# Reading substitutions in a minibinder against a Streptomyces regulator

The target, a helix-turn-helix transcriptional regulator from Streptomyces: MPDRTSRWRRRKPDNSQTEPHSPTPDDHEFLQGLHDIRHLLSGEWTWDVLIALHAQPLLFTELRETIRSQDNTTGWPSRKHHHLQDNPLNRTLRRLQQGELITQSRSSVFPYRTTYELTRAARELLSAAAPLVVWTATHADLLDRARQRRKEDASD

The starting design, an 84-residue minibinder: SAELWARIDRLEKELDRMYKEAVRHGMSVKPVEALQAELITADNNLEWAEKDGDEELIRRVEEYLTELEKKVERARKEMERANQ

Modelled complex:
Amino acid sequence: MPDRTSRWRRRKPDNSQTEPHSPTPDDHEFLQGLHDIRHLLSGEWTWDVLIALHAQPLLFTELRETIRSQDNTTGWPSRKHHHLQDNPLNRTLRRLQQGELITQSRSSVFPYRTTYELTRAARELLSAAAPLVVWTATHADLLDRARQRRKEDASD
Amino acid sequence: SAELWARIDRLEKELDRMYKEAVRHGMSVKPVEALQAELITADNNLEWAEKDGDEELIRRVEEYLTELEKKVERARKEMERANQ
Repeated sequence: MPDRTSRWRRRKPDNSQTEPHSPTPDDHEFLQGLHDIRHLLSGEWTWDVLIALHAQPLLFTELRETIRSQDNTTGWPSRKHHHLQDNPLNRTLRRLQQGELITQSRSSVFPYRTTYELTRAARELLSAAAPLVVWTATHADLLDRARQRRKEDASD
Repeated sequence: SAELWARIDRLEKELDRMYKEAVRHGMSVKPVEALQAELITADNNLEWAEKDGDEELIRRVEEYLTELEKKVERARKEMERANQ
């Protein structure tokens, strides 16, 4: 029988110069990193905004129309809104600004228009997400089943 | 500036009602969406002004909101007449 005992080690006090290695699920920093990502990227429209801004900086209205022009169905029953409204978009942009994943610049004449742009950190985050997207392609049958079970639960 | 935030909140709710009314009656939502974008502009400018302590920008946002309130009231009346 394989030993399934898993231990979460206390972080030991040592130099910040630990050897470079991929953290594993046994490391405390792994779980903390997953929590950080969950909180940093919370919100229904977060990925839609990041992807829309990937191509170029956009004004609020351009960003709105870019997202609306895409098919926003996810196949998950939890997506409650198929048509992006202005207040959810503005809240998403504020959260991303607070997380330093976007920057704002303003026009030169009042009323100041806001242009949104991805930060370098956000571009790095999108690049870092690519292996997860590959995972979804590899596990398409798993995802189909999960979405179907969620639909059956929502119908009950 | 609690007053200005309260005015923005009231306009947001009014515009949301107007949006839903336009959809229900098969009217174009474009006029309402234009007003919603103006409100988001006011929202962003007020946030900027408060973060920077920019009292002149706060005053300009107040003037902008006053005009926006007039535009919303006119649009609401026009929509009501179209539905009679």

The target site includes helical residues such as F60, R68, D86, N87, N90 and R94, strand residues such as R106, T114 and Y116, and a loop containing F110, P111, Y112 and R113. The binder lays its second helix across this surface, with the first helix near target N87 and the third against the loop.

All structures and changes in binding here come from computation, not measurement. Each trial makes substitutions in the best binder so far, called the reference.

## Trial 1: E33F and V61K

Binder E33 forms a salt bridge with target R68 and lies near the like-charged target E65. Binder V61 grazes target F110. Do E33F and V61K make a worse binder than the reference?

Prediction: Yes, a far worse one.

The variant cannot be placed reliably on the target. Losing the salt bridge or bringing a charge beside an aromatic ring could each be responsible. The reference stays.

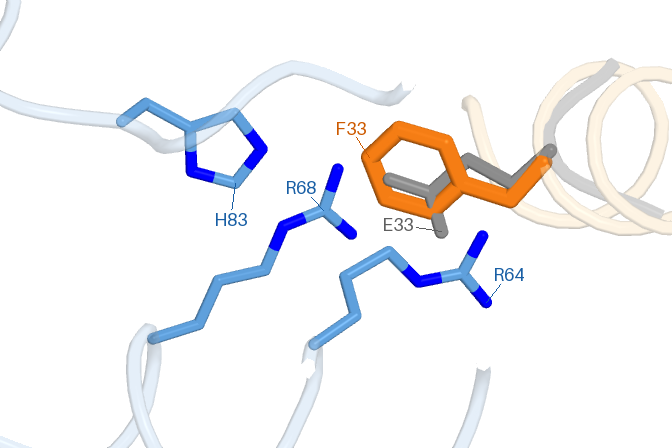
E33F laid onto the earlier pose near target R64, R68 and H83, with the old side chain gray, the new one orange and target residues blue. These views use one predicted model apiece and draw its polar contacts as dashes; some don't hold up in repeat predictions, and the text doesn't count them.

## Trial 2: Q36W

Binder Q36, on the second helix, only brushes target D86. In which direction does Q36W push binding?

Prediction: Nowhere; it stays about where it is.

The tryptophan rests against target D86 and N87, but these polar partners probably offer a large ring little reward. Q36 remains.

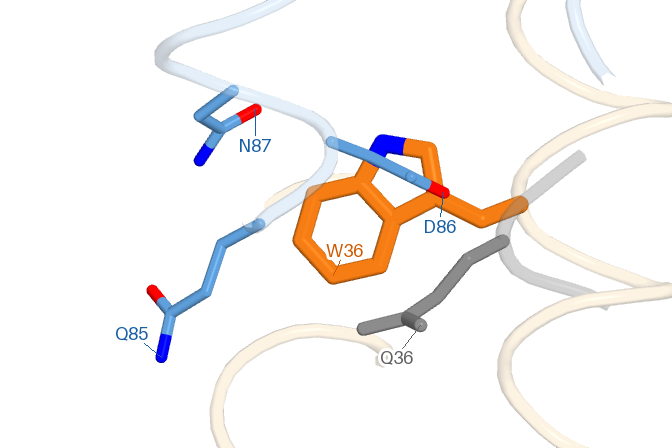
Q36W with target Q85, D86 and N87.

## Trial 3: E12L

Binder E12, on the first helix, lies against target N87 and hydrogen-bonds to it. Should E12L go into an affinity-maturation round?

Prediction: It is optional; binding seems unaffected.

Leucine keeps the contact without the hydrogen bond, which suggests that the bond contributes little. E12 remains.

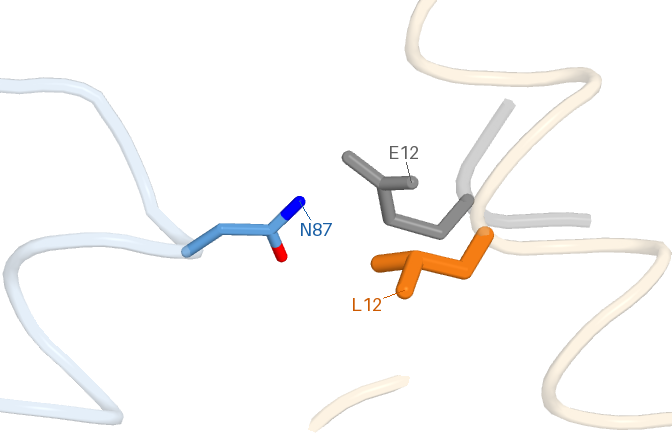
E12L with target N87.

## Trial 4: W48Y

Binder W48, on the second helix, leans on target strand residues S105 and R106. Is W48Y affinity-enhancing, affinity-reducing or neutral?

Prediction: Affinity-enhancing.

Tyrosine still meets target R106, now also touches target Y112, and hydrogen-bonds to target T114. Binder N45 gains contact with target F110. A smaller ring with a hydroxyl seems to fit better between strand and loop. W48Y enters the reference.

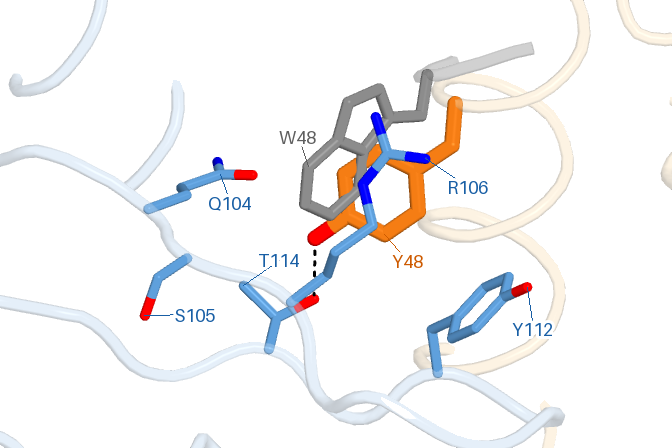
W48Y with target S105, R106, Y112 and T114.

## Trial 5: R60M and Y64L

On the binder's third helix, R60 touches target F110, and Y64 covers target F110 and P111. How does the R60M and Y64L variant stack up against the reference?

Prediction: Behind it.

Both new side chains reach target F110, but leucine misses P111. Aromatic rings often sit well on proline, so this is a plausible cost, though R60M may share the blame. Neither is kept.

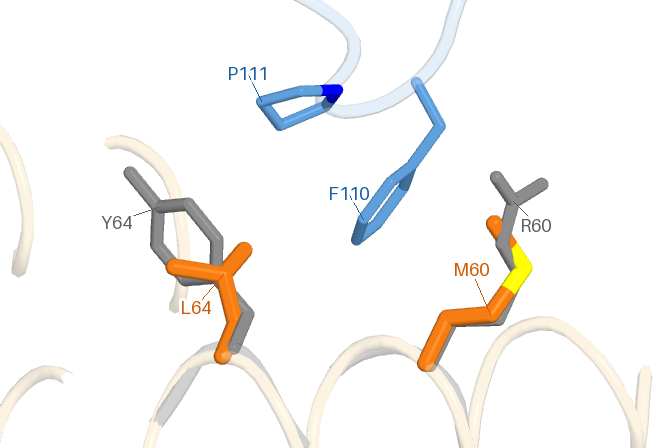
Y64L and R60M with target F110 and P111.

## Trial 6: E33Y and Y48V

Binder E33 pairs with target R68. Binder Y48 touches target R106 and Y112 and hydrogen-bonds to target T114. What do E33Y and Y48V do to binding?

Prediction: They impair it severely.

No dependable binding mode emerges. Tyrosine lacks the charge for the salt bridge, and valine is probably too short to span strand and loop, but their effects cannot be separated. Both are dropped.

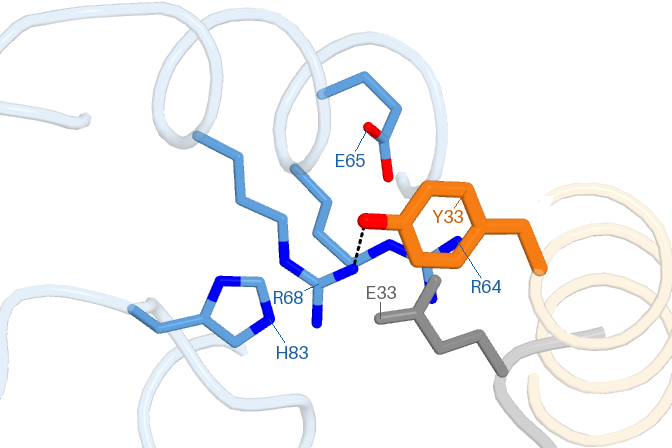
E33Y with target R64, E65, R68 and H83.

## Trial 7: N45T and Y48E

Binder N45 lies against target F110 and Y112 and hydrogen-bonds to the Y112 backbone. Nearby, binder Y48 contacts target R106, Y112 and T114. Is the binder worse after N45T and Y48E?

Prediction: Yes, it binds far worse.

Again the placement is uncertain. Threonine may not reach the loop backbone, and glutamate offers no ring, although it could in principle pair with target R106. The reference is unchanged.

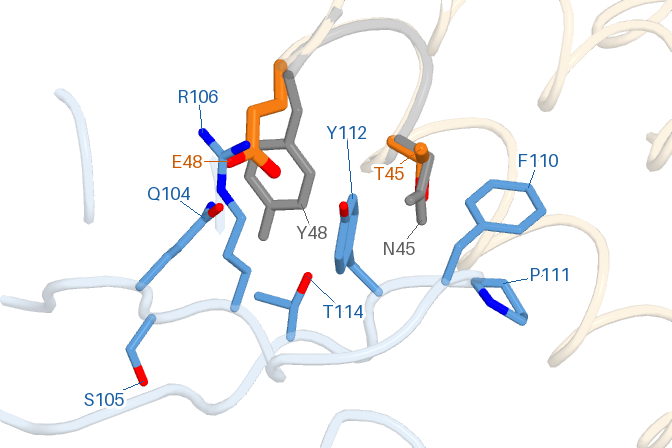
Y48E and N45T laid onto the earlier pose near target R106, F110, Y112 and T114.

## Trial 8: D43R and L57I

Binder D43 forms a salt bridge with target R94, while binder L57 nestles against target F110 and Y112. Which way do D43R and L57I push binding?

Prediction: Downward.

Isoleucine keeps leucine's partners, and binder V61 settles against target F110. The new arginine, however, puts a positive charge beside target R94. Repulsion is the likelier cause, though it is not tested alone. Neither substitution is kept.

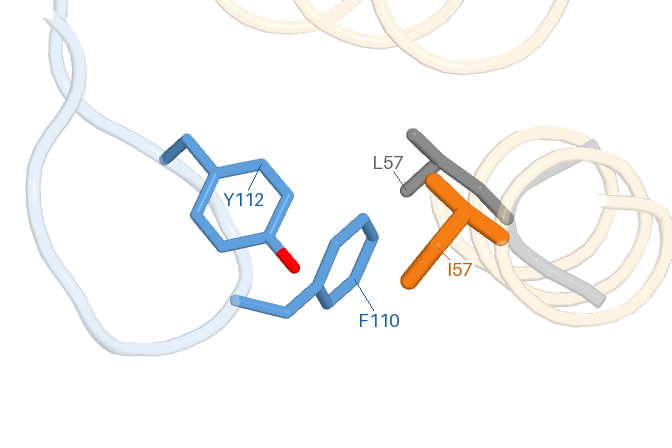
L57I with target F110 and Y112.

## Trial 9: T41I and D43M

Binder T41 touches target P111, and binder D43 pairs with target R94. Should T41I and D43M go into an affinity-maturation round?

Prediction: Yes; together they seem to boost binding.

Isoleucine lies against target R113, whose long side chain offers some nonpolar surface. Methionine only skims target N90 and R94. The lost salt bridge is evidently affordable, perhaps because binder E47 also pairs with R94. Neither substitution can be credited alone, and both enter the reference.

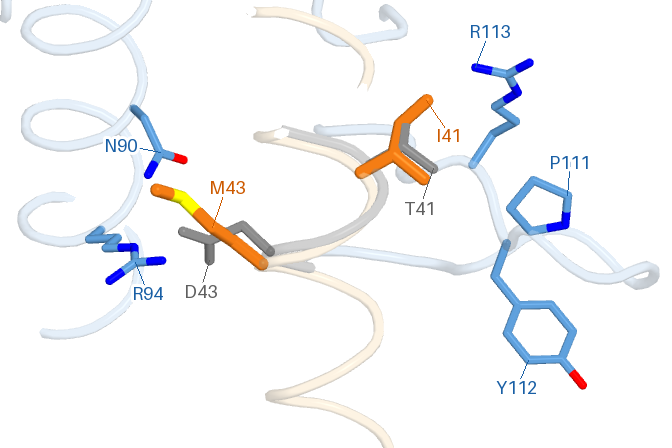
T41I and D43M with target N90, R94, P111 and R113.

## Trial 10: E33L and Y48Q

Binder E33 holds the salt bridge to target R68, and binder Y48 sits among target R106, Y112 and T114. Is the E33L and Y48Q variant affinity-enhancing, affinity-reducing or neutral?

Prediction: Strongly affinity-reducing.

The model finds no trustworthy arrangement for the complex. Removing a charge near one end of the second helix and a ring near the other may loosen both ends at once. The reference stands.

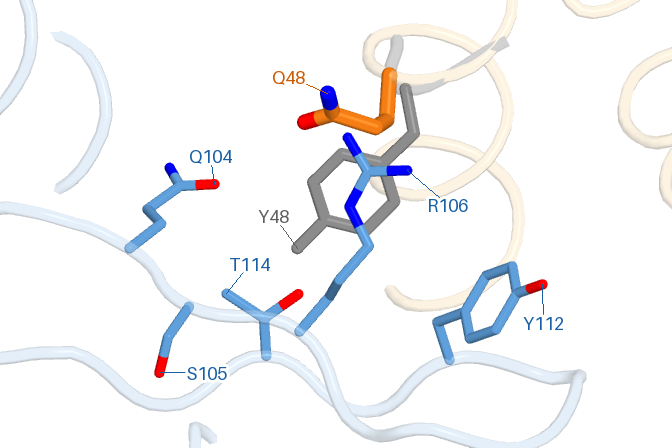
Y48Q laid onto the earlier pose near target R106, Y112 and T114.

## Trial 11: A37V and R60K

Binder A37 makes only glancing contact with target T61, R64 and D86. Binder R60 rests on target F110. How does the A37V and R60K variant compare with the reference?

Prediction: It comes out ahead.

Valine fits against target F60 and T61, lysine keeps the contact with target F110, and binder E12 lets go of target N87. Filling the space beside target F60 is an appealing explanation, but R60K could contribute too. Both enter the reference.

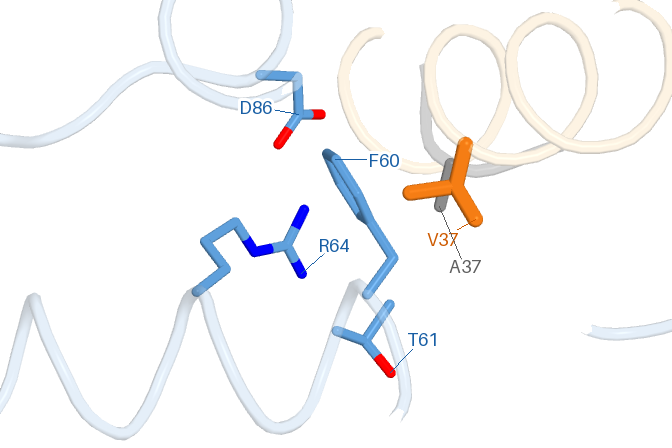
A37V with target F60, T61, R64 and D86.

## Trial 12: Q36T and E47D

Binder Q36 now lies against target D86, and binder E47 forms a salt bridge with target R94. What do Q36T and E47D do to binding?

Prediction: They leave it essentially unchanged.

Both shorter side chains keep their partners, which probably explains the tolerance. Binder E33 comes near the like-charged target D86 without evident net cost. Neither substitution is adopted.

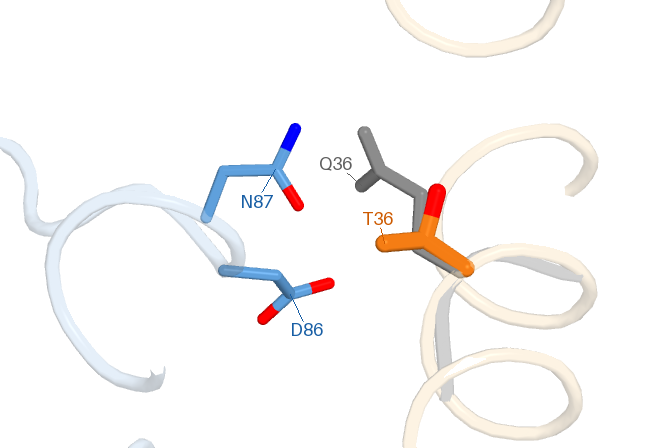
Q36T with target D86 and N87.

## Trial 13: K20D and E47D

Binder K20, on the first helix, has no lasting contact with the target, while binder E47 pairs with target R94. Do K20D and E47D make a worse binder?

Prediction: No, it binds about the same.

Binder D20 also stays clear of the target, and D47 preserves the salt bridge. Binder E12 touches target N87 and binder D16 hydrogen-bonds to it, with no apparent benefit. Either acid seems to serve at position 47. The reference stays.

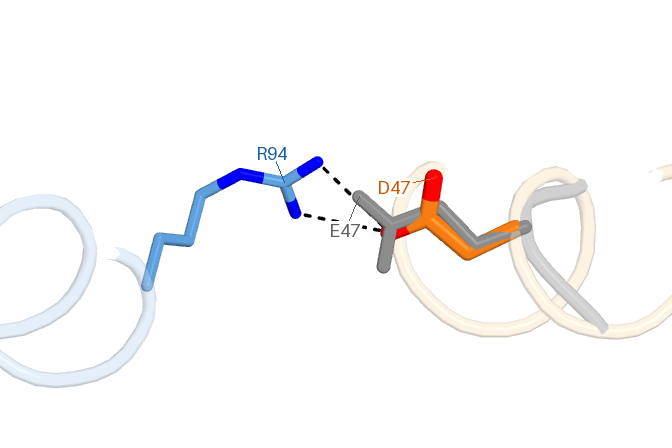
E47D with target R94.

## Trial 14: I41V and V61Y

Binder I41 contacts target P111 and R113, and binder V61 just reaches target F110. In which direction do I41V and V61Y push binding?

Prediction: Sharply downward.

Valine keeps only target P111. Tyrosine presses on target F110 and Y112 and hydrogen-bonds to the P111 backbone. Binder N45 also bonds to that backbone, and binder I40 gains target D86.

However, binder N44 loses its hydrogen bond to target T114, binder N45 leaves target F110, and binder Y48 leaves target Y112. The bulky ring may displace better contacts around the loop, though I41V may also matter. Both are dropped.

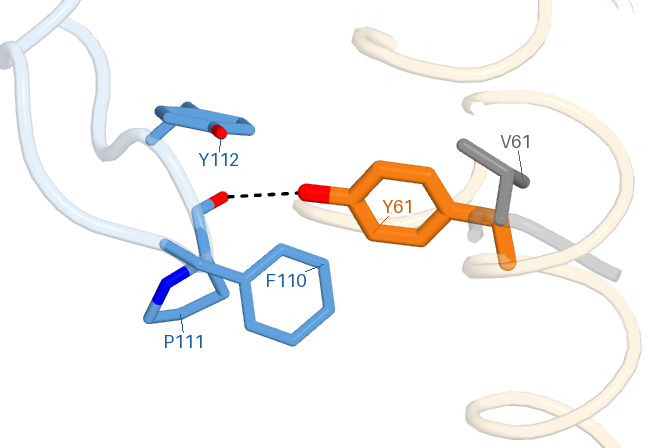
V61Y with target F110, P111 and Y112.

## Trial 15: Y19S and Y48D

Binder Y19 lies against target Q85, and binder Y48 contacts target R106, Y112 and T114. Should Y19S and Y48D go into an affinity-maturation round?

Prediction: No; they seem to undermine binding badly.

Serine loses touch with the target. Aspartate forms a salt bridge with target R106 but reaches neither Y112 nor T114. Binder V37 slips off target F60, while binder E12 hydrogen-bonds to target N87. The new charge pair apparently cannot make up for the two missing rings. Neither is kept.

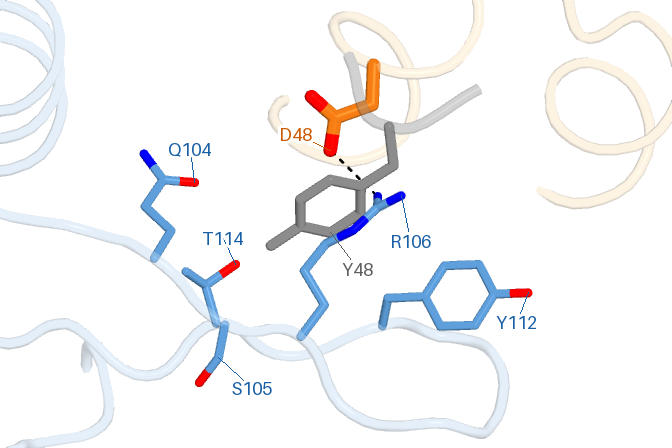
Y48D with target R106, Y112 and T114.

## Trial 16: R10A

Binder R10, on the first helix, does not steadily touch the target. Is R10A affinity-enhancing, affinity-reducing or neutral?

Prediction: Neutral.

Alanine makes no contact either, as expected away from the interface. Binder E12 returns to target N87, again to little effect. R10 remains.

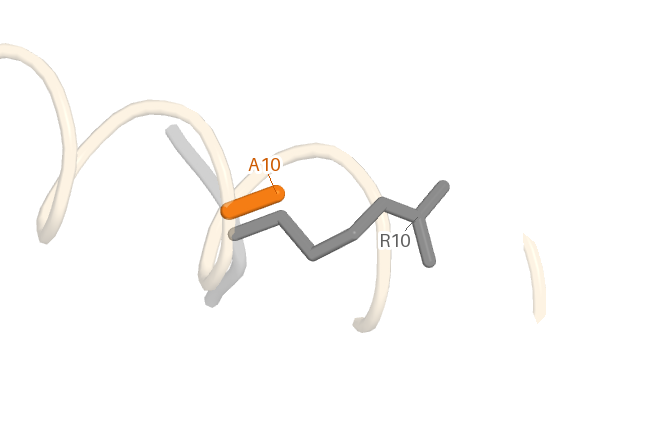
R10A, with no target residue close enough to be drawn.

## Trial 17: E33H and E47M

Binder E33 and E47 form salt bridges with target R68 and R94, respectively. How does the E33H and E47M variant stack up against the reference?

Prediction: Far behind it.

Its position on the target cannot be established with confidence. Neither replacement is negatively charged, so both arginines presumably lose their partners, though each loss's share is unknown. The reference stands.

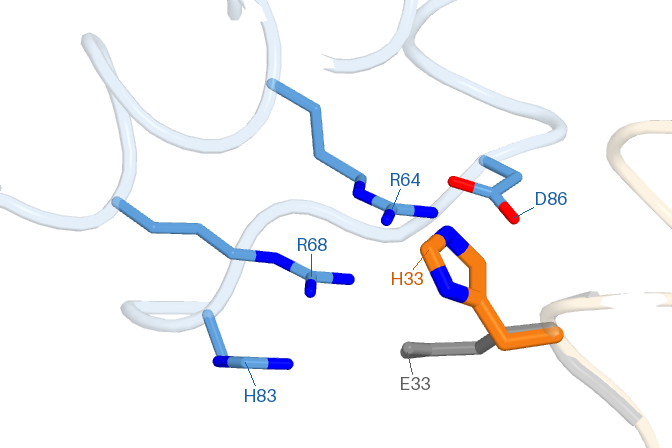
E33H laid onto the earlier pose near target R64, R68, H83 and D86.

## Trial 18: Y48Q

Binder Y48 lies against target R106 and Y112 and hydrogen-bonds to target T114. What does Y48Q alone do to binding?

Prediction: It impairs binding greatly.

Glutamine retains only target R106. Binder D52 also loses its salt bridge to that arginine, and binder V37 leaves target F60. This substitution isolates position 48, suggesting that its ring helps seat the whole helix. That fits the valine, glutamate and aspartate variants too. Y48 remains.

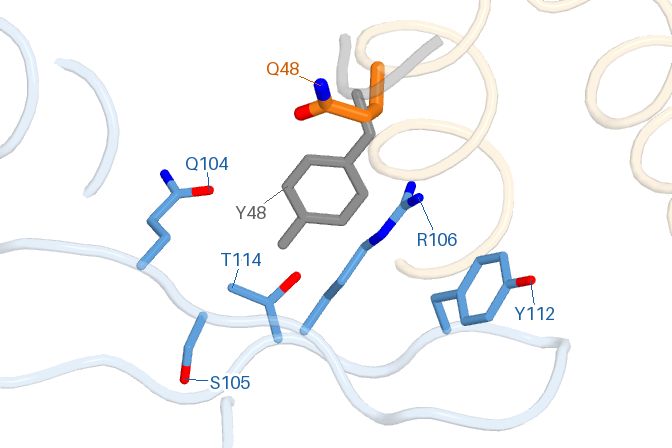
Y48Q with target R106, Y112 and T114.

## Trial 19: E47K

Binder E47 forms a salt bridge with target R94. Is the binder worse than the reference after E47K?

Prediction: Yes, it binds worse.

Lysine brings a positive charge next to target R94, probably turning attraction into repulsion. Together with the tolerated aspartate, this suggests that charge matters more than length here. E47 remains.

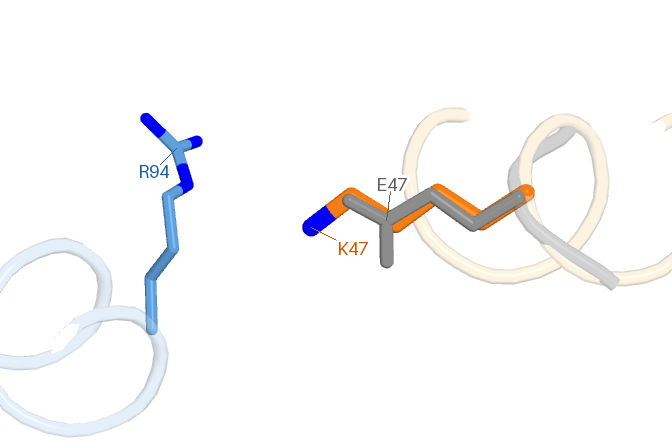
E47K with target R94.

## The final design

The best design comes from trial 11 and carries A37V, T41I, D43M, W48Y and R60K. It is predicted to bind far better than the starting design, and its interface is modelled with confidence.

Its sequence: SAELWARIDRLEKELDRMYKEAVRHGMSVKPVEALQVELIIAMNNLEYAEKDGDEELIRKVEEYLTELEKKVERARKEMERANQ

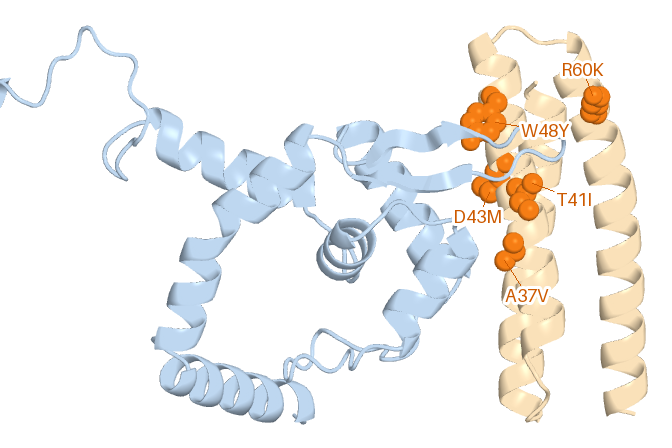
The final complex, with the target pale blue, the binder pale orange and the side chains that differ from the start as orange spheres.

## What this target wants from a binder

The predictions favor an interface carried by the binder's second helix. Position 48 has the clearest need: an aromatic side chain, preferably tyrosine, which meets target R106, Y112 and T114. Position 47 favors an acid facing target R94. Glutamate at 33, opposite target R68, also looks worth keeping, although it is never replaced alone.

Between these points, the favored design puts nonpolar V37 and I40 against target F60, and I41 against target P111 and R113. Binder N44 hydrogen-bonds to target T114 and Y116, and binder N45 to the target Y112 backbone. Binder D52 pairs with target R106, and L57, K60 and Y64 on the third helix enclose target F110. Several of these roles rest on paired substitutions or modelled contacts alone.

The predictions argue against losing the ring at 48 or placing positive charge at 47 and, less certainly, against positive charge at 43, bulky or charged residues at 61, and replacing the ring at 64. Binder positions 10, 12, 20 and 36 tolerate the substitutions tried, with no predicted gain.